Client: The target is the Spo0E like sporulation regulatory protein from Chlamydiota: MSAFQPSSGAHPLFIKEAEKLKAKVDSLISKIQQDEHFSPSREEIGKHAKTLIDLMNQYHDQIHNHENFLKAALIDLTAIPEMAPQMQKLSFLTSLKEASKELQLFLKCY

The starting minibinder is: SEEEQIKKDIKELDELVKKVEELAKKYPGLPNIVKRAKRYAKVAKDGGKKDPKVLKMGIAFLKSSLETNKELGEEHARYLAQ

Folding the sequences together gives this model.
């Protein structure tokens, strides 16, 4: 059995993880936009983003150049930026919107 | 020709980064948007060396990022005005 074969099973898992992350990202965008008092947490999204980055790195040979745009957007979800607290929510919303768009574009390629 | 299109796409990437730079001047409270735009442009240019279609993907990405940052700049300005 070639390394390609377990790839097929793992490749659908990678796609499934991207779909799960997009759903969570879109849910958070909606909550932030509809409730000015909502205080989002980065922890769950950051962990999921890191998991997807790690999967993308694992399957490097099976992923096209647009993965690098997705990775770039996901990096912003994995860390809290150094800025004033009142700006952190706006920064997070920006990162979520960019990640959502890149996840959508990525998923349409598959 | 493909070479002419590649040059056009690279120029458009640079112009989009400049538009983000102007947005950062208009909304100085927006976090690190210039640094991010430059990172995206670099990814597009590096990938475009191997596959010219990557340049167009980068253009679409930067246009989307610019649109999002404009919306956030307007939202932030309203927050500061209350």
């Amino acid at each position: 059995m070639s390394a390609f074969q377990p790839s097929s099973g793992a490749h659908p898992l990678f796609i499934k993880e991207a779909e799960k992350l997009k759903a969570k990202v879109d849910s958070l965008i909606s909550k932030i936009q509809q409730d000015e008092h909502f205080s989002p947490s980065r922890e769950e999204i950051g962990k999921h983003a890191k998991t997807l980055i790690d999967l993308m790195n694992q399957y490097h040979d099976q992923i096209h150049n647009h993965e690098n745009f997705l990775k770039a957007a996901l990096i912003d979800l994995t860390a809290i930026p150094e800025m004033a607290p009142q700006m952190q929510k706006l920064s997070f919303l920006t990162s979520l919107k960019e990640a959502s768009k890149e996840l959508q574009l990525f998923l349409k390629c598959y | 020709s493909e070479e002419e299109q590649i040059k056009k796409d690279i120029k458009e990437l640079d112009e989009l980064v400049k538009k983000v730079e102007e947005l950062a001047k208009k909304y100085p409270g927006l976090p690190n948007i210039v640094k991010r735009a430059k990172r995206y442009a670099k990814v597009a240019k590096d990938g475009g060396k191997k596959d010219p279609k990557v340049l167009k993907m980068g253009i679409a990405f930067l246009k989307s990022s610019l649109e999002t940052n404009k919306e956030l700049g307007e939202e932030h300005a309203r927050y500061l005005a209350q």

Consultant: Every structure and binding outcome here is predicted, and none is measured.

Client: The binder's Arg36 forms salt bridges with target Asp76 and Glu98. With lysine in its place, does the variant gain or lose affinity?

Consultant: It is predicted to lose affinity, and no reliable binding arrangement emerges. Lysine keeps the charge, so arginine's longer reach and forked tip probably matter.

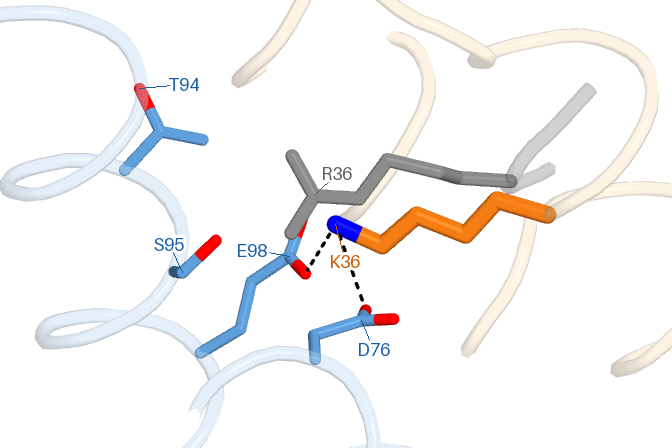
Lysine in place of Arg36 near target Asp76 and Glu98, with the old side chain gray, the new orange and target residues blue. In every panel, a dashed line is a polar contact in that particular model; some don't hold up in repeat predictions, and the text doesn't count them.

Client: Does valine in place of binder Met57, which rests against target His66 and Phe69, bind worse?

Consultant: No, about equally in the prediction, so the baseline stays. Valine keeps only Phe69, while binder Arg36 picks up target Thr94, perhaps compensating.

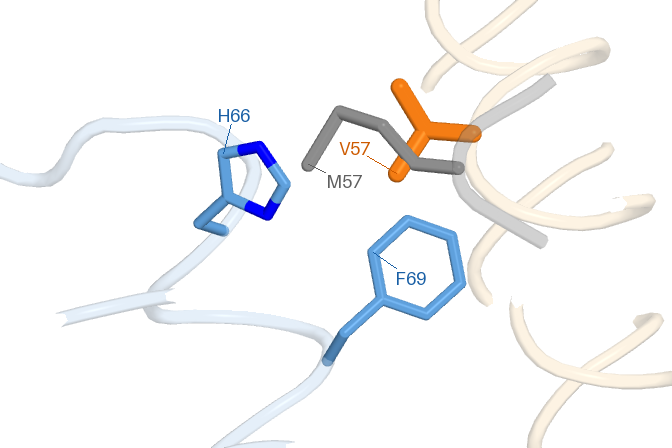
Valine in place of Met57, near target His66 and Phe69.

Client: Binder Gly29 grazes target Met87, and binder Arg39 pairs with target Asp76. Does leucine in place of each raise, lower or preserve binding?

Consultant: It lowers predicted binding, leaving the binder's placement uncertain. Losing the salt bridge is a plausible cause, but the replacements aren't separated.

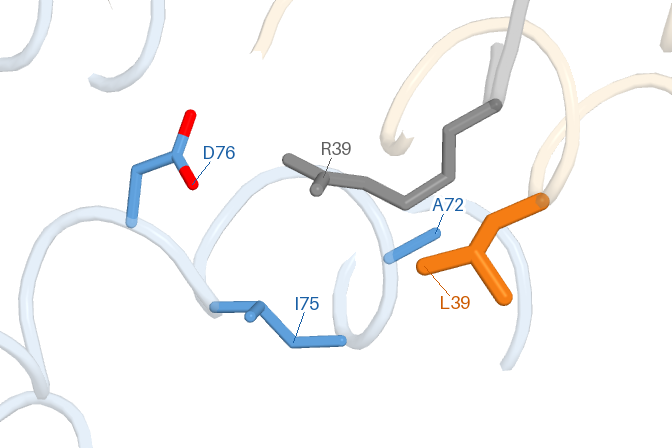
Leucine in place of Arg39, near target Ala72, Ile75 and Asp76.

Client: Binder Thr68 touches target Lys97 and hydrogen-bonds to Lys101; binder Glu75 has no steady contact. Is glutamate in place of Thr68, with proline in place of Glu75, likely to strengthen binding?

Consultant: No, weaker binding is predicted, with no convincing complex. Proline may disrupt the helix, or glutamate may fit poorly despite the nearby lysines.

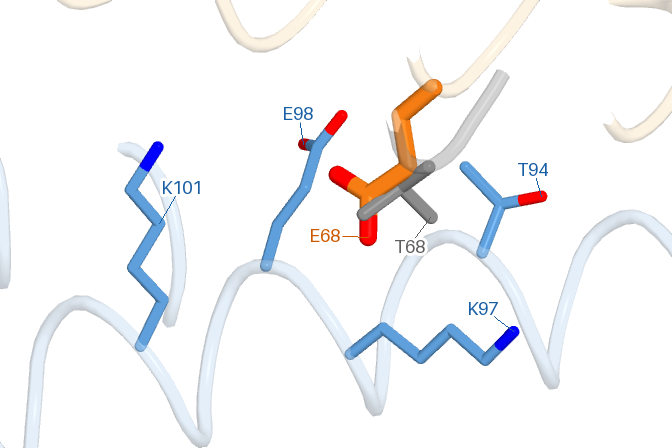
Glutamate in place of Thr68, near target Lys97 and Lys101.

Client: Is tyrosine in place of binder Val43, which sits against target Asn68 and Phe69, likely to be harmful?

Consultant: Yes, it is expected to harm binding, and the binder finds no dependable position. The ring is probably too bulky here.

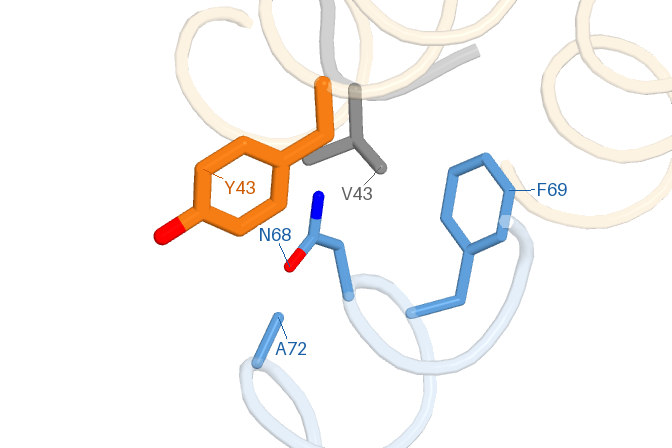
Tyrosine in place of Val43, near target Asn68, Phe69 and Ala72.

Client: Binder His76 lies against target Met87 and Leu90. Does phenylalanine in its place gain or lose affinity?

Consultant: Neither; predicted affinity is conserved. Phenylalanine keeps only Met87, and binder Met57 loses target Phe69, suggesting some slack in these contacts.

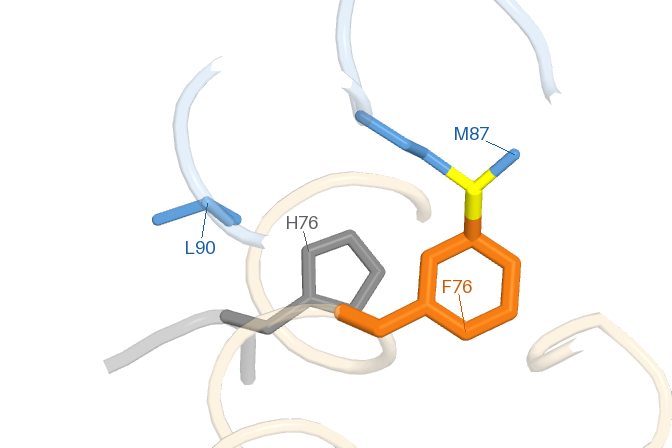
Phenylalanine in place of His76, near target Met87 and Leu90.

Client: Suppose tyrosine stands in place of both binder Val43, beside target Asn68 and Phe69, and binder Ser65, which hydrogen-bonds to target Glu98. Is binding worse?

Consultant: Yes, worse as modelled, with no trustworthy docking. Tyrosine at 43 hurts alone, so the second replacement's effect is unclear.

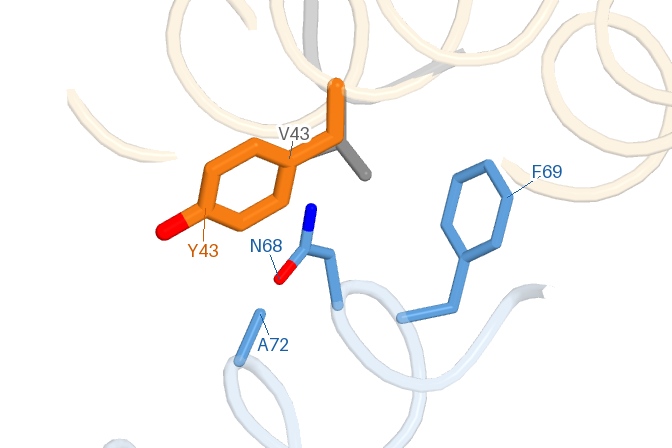
Tyrosine in place of Val43 in the double variant, near target Asn68 and Phe69.

Client: Binder Pro31 touches target Met83 and Ser91, while binder Tyr79 has no stable target partner. What does glutamate in place of each do to binding?

Consultant: It raises predicted binding greatly, and both replacements enter the baseline. Neither glutamate holds a target contact, and binder His76 loses target Met87. However, binder Asn32 gains hydrogen bonds to target Ser95 and to Ser91's side chain and backbone. Removing proline may let its neighbour settle, though neither replacement can be credited alone.

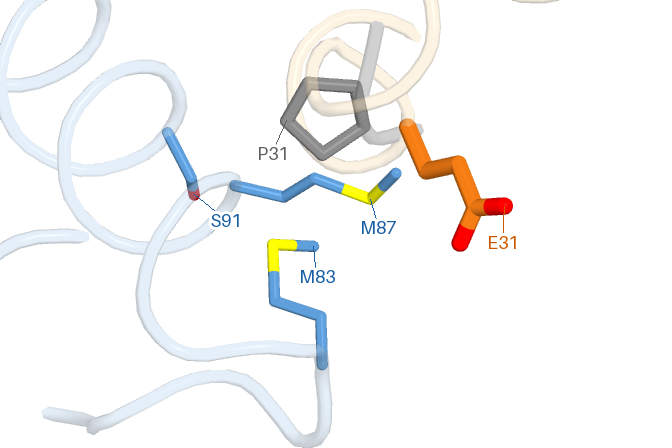
Glutamate in place of Pro31, near target Met83, Met87 and Ser91.

Client: On that baseline, is leucine in place of binder Val43, against target Asn68 and Phe69, likely to strengthen binding?

Consultant: No, it is predicted to weaken it greatly. Leucine keeps both partners, and packing appears elsewhere, but hydrogen bonds vanish from binder Asn32 to target Ser91's backbone and from binder Tyr40 to target Glu98. Binder Arg39 also leaves target Ile75. The larger side chain may displace the helix.

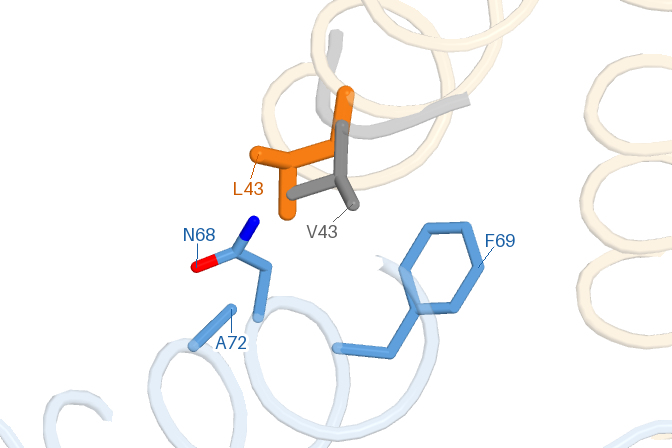
Leucine in place of Val43, near target Asn68 and Phe69.

Client: Is isoleucine in place of Pro28, a binder loop residue touching target Met87, likely to be harmful?

Consultant: No, it is predicted to be neutral. Isoleucine only brushes target Leu90, so the proline's contact seems dispensable.

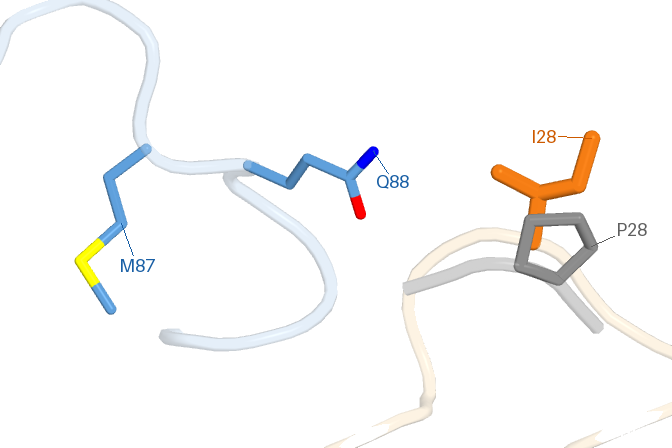
Isoleucine in place of Pro28, near target Met87 and Gln88.

Client: Binder Gly29 skims target Met83, Met87, Leu90 and Ser91. Binder Arg36 bridges target Asp76 and Glu98 and hydrogen-bonds to Thr94 and Ser95. With alanine in place of Gly29 and methionine in place of Arg36, is affinity gained or lost?

Consultant: Much predicted affinity is lost. Alanine meets Met87 and Leu90, while methionine touches both acids without arginine's polar bonds. Binder Asn32 and Arg39 also lose hydrogen bonds to the target backbone. Given the lysine result, I suspect the missing arginine, though alanine may contribute.

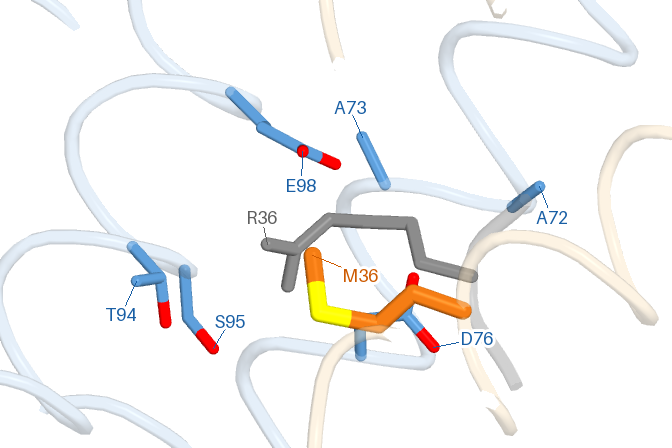
Methionine in place of Arg36, near target Asp76, Thr94, Ser95 and Glu98.

Client: Does glutamate in place of binder Ser64, which hydrogen-bonds to target Lys101, bind worse?

Consultant: No, computed binding is about equal. Glutamate forms a salt bridge with Lys101, perhaps merely trading one polar interaction for another.

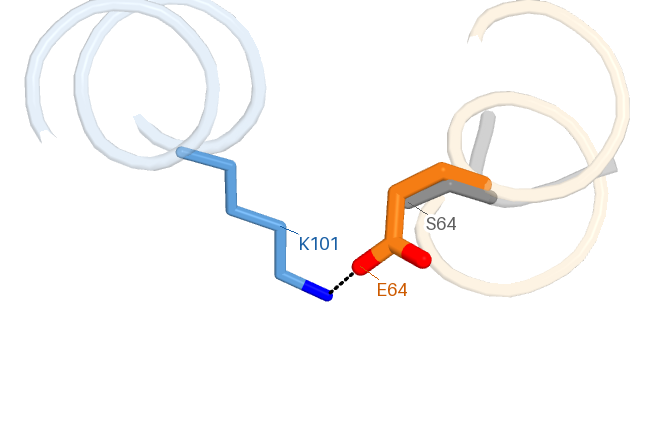
Glutamate in place of Ser64, near target Lys101.

Client: Binder Asn32 hydrogen-bonds to target Ser91 and Ser95. Does phenylalanine in its place raise, lower or preserve binding?

Consultant: It lowers modelled binding. The ring lies against target Pro81 and Met83, which apparently cannot repay the lost hydrogen bonds.

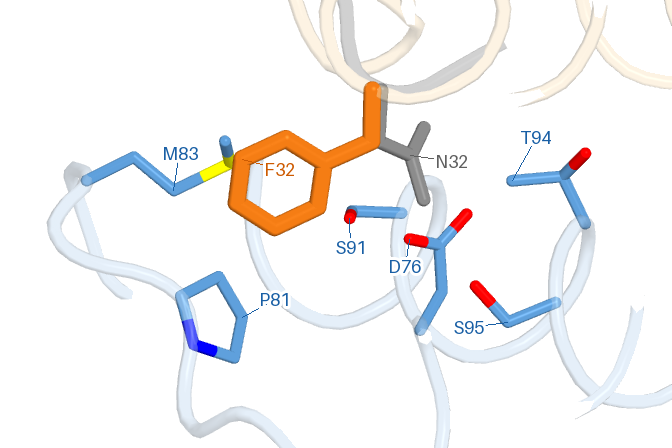
Phenylalanine in place of Asn32, near target Pro81, Met83, Ser91 and Ser95.

Client: Is threonine in place of binder Val43, next to target Asn68 and Phe69, likely to strengthen binding?

Consultant: No, the prediction is neutral, and both contacts persist. Threonine resembles valine in shape, unlike leucine or tyrosine, suggesting that compactness matters most here.

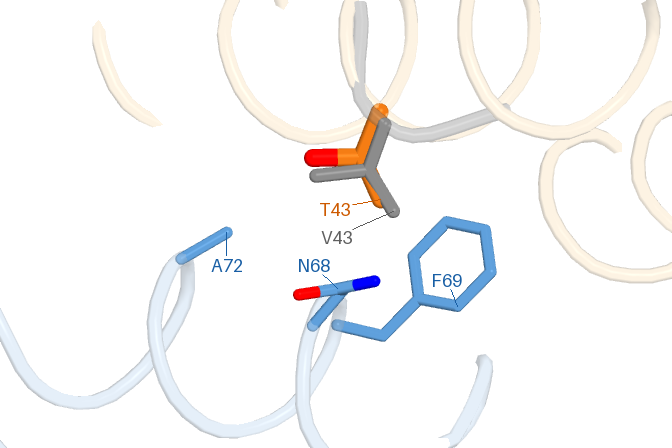
Threonine in place of Val43, near target Asn68 and Phe69.

Client: Binder Leu30 contacts target Leu90 and Thr94; binder Thr68 engages target Lys97 and Lys101. Is serine in place of Leu30, with tryptophan in place of Thr68, likely to be harmful?

Consultant: Yes, predicted binding falls sharply, and no credible complex forms. Serine may sacrifice hydrophobic packing, tryptophan may crowd the lysines, or both.

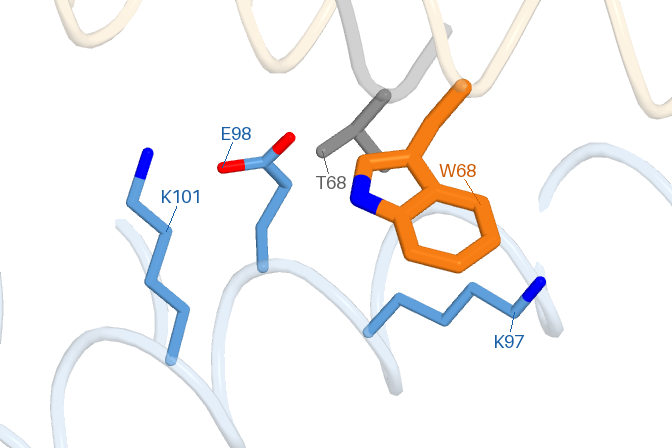
Tryptophan in place of Thr68, near target Lys97, Glu98 and Lys101.

Client: Binder Phe61 rests on target Phe69, Glu102 and Leu105. Does arginine in its place gain or lose affinity?

Consultant: It gains predicted affinity and joins the baseline. Arginine still lies against Phe69 and Glu102, adding a salt bridge to Glu102 and a hydrogen bond to target His66. Binder Ser64's backbone also bonds to target Lys101. These gains apparently outweigh losing binder Arg36's bonds to target Ser95 and Glu98, and binder Asn69's to Glu98.

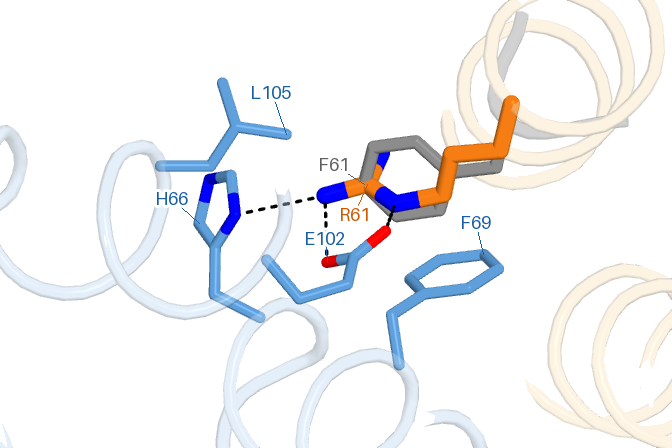
Arginine in place of Phe61, near target His66, Phe69, Glu102 and Leu105.

Client: Does lysine in place of binder Gly47, which scarcely reaches target Asn65, bind worse?

Consultant: No, about equal binding is expected. Lysine only grazes target Asn65 and Asn68, probably too lightly to matter, while target Phe69 trades binder Ala44 for Tyr40.

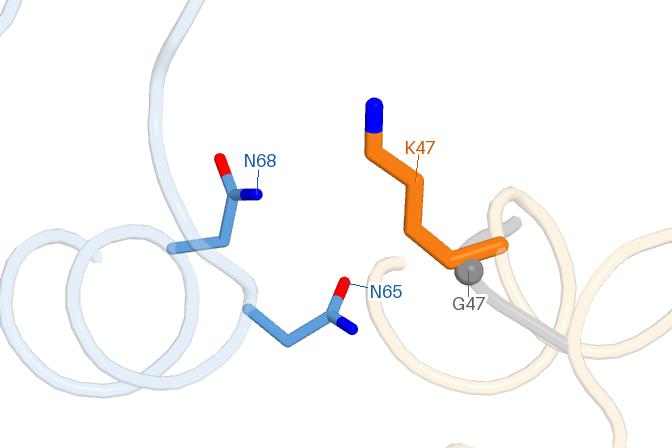
Lysine in place of Gly47, near target Asn65 and Asn68.

Client: Does asparagine in place of binder His76, which touches target Leu90, raise, lower or preserve binding?

Consultant: It preserves predicted binding and keeps the Leu90 contact. With phenylalanine also tolerated, this position seems permissive.

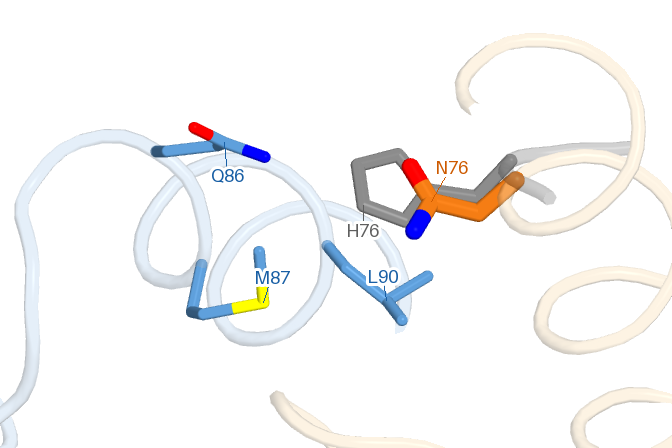
Asparagine in place of His76, near target Gln86, Met87 and Leu90.

Client: Which design is best overall?

Consultant: The one with glutamate in place of Pro31 and Tyr79, and arginine in place of Phe61, predicted to bind far better than the start: SEEEQIKKDIKELDELVKKVEELAKKYPGLENIVKRAKRYAKVAKDGGKKDPKVLKMGIARLKSSLETNKELGEEHARELAQ

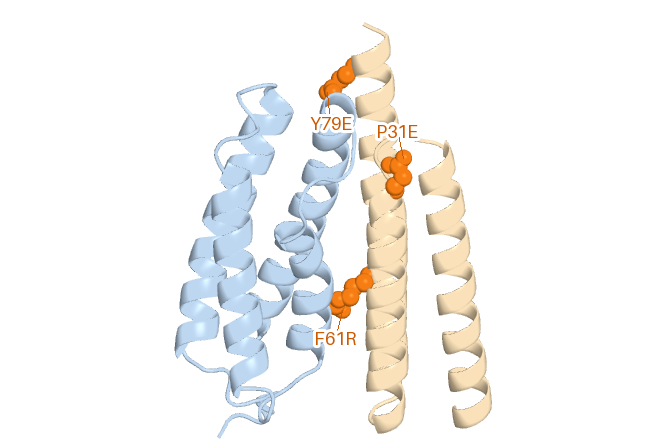
The final complex, with the target pale blue, the binder pale orange and side chains differing from the start as orange spheres.

Client: What does this target want from a binder?

Consultant: The predictions favor arginines facing its acids: binder Arg36 and Arg39 at target Asp76, and binder Arg61 at target Glu102. They also favor a small hydrogen-bonding side chain, binder Asn32, at target Ser91 and Ser95, and compact valine or threonine at binder position 43, against target Asn68 and Phe69. Binder Leu30 and Thr68 look worth keeping, although their evidence, like that for Arg39 and the two new glutamates, comes from paired replacements.

Binder positions 28, 47, 57, 64 and 76 tolerate the replacements tried, without clear gain. The predictions argue against enlarging position 43, putting a hydrophobic ring at 32, or giving up arginine at 36, even for lysine.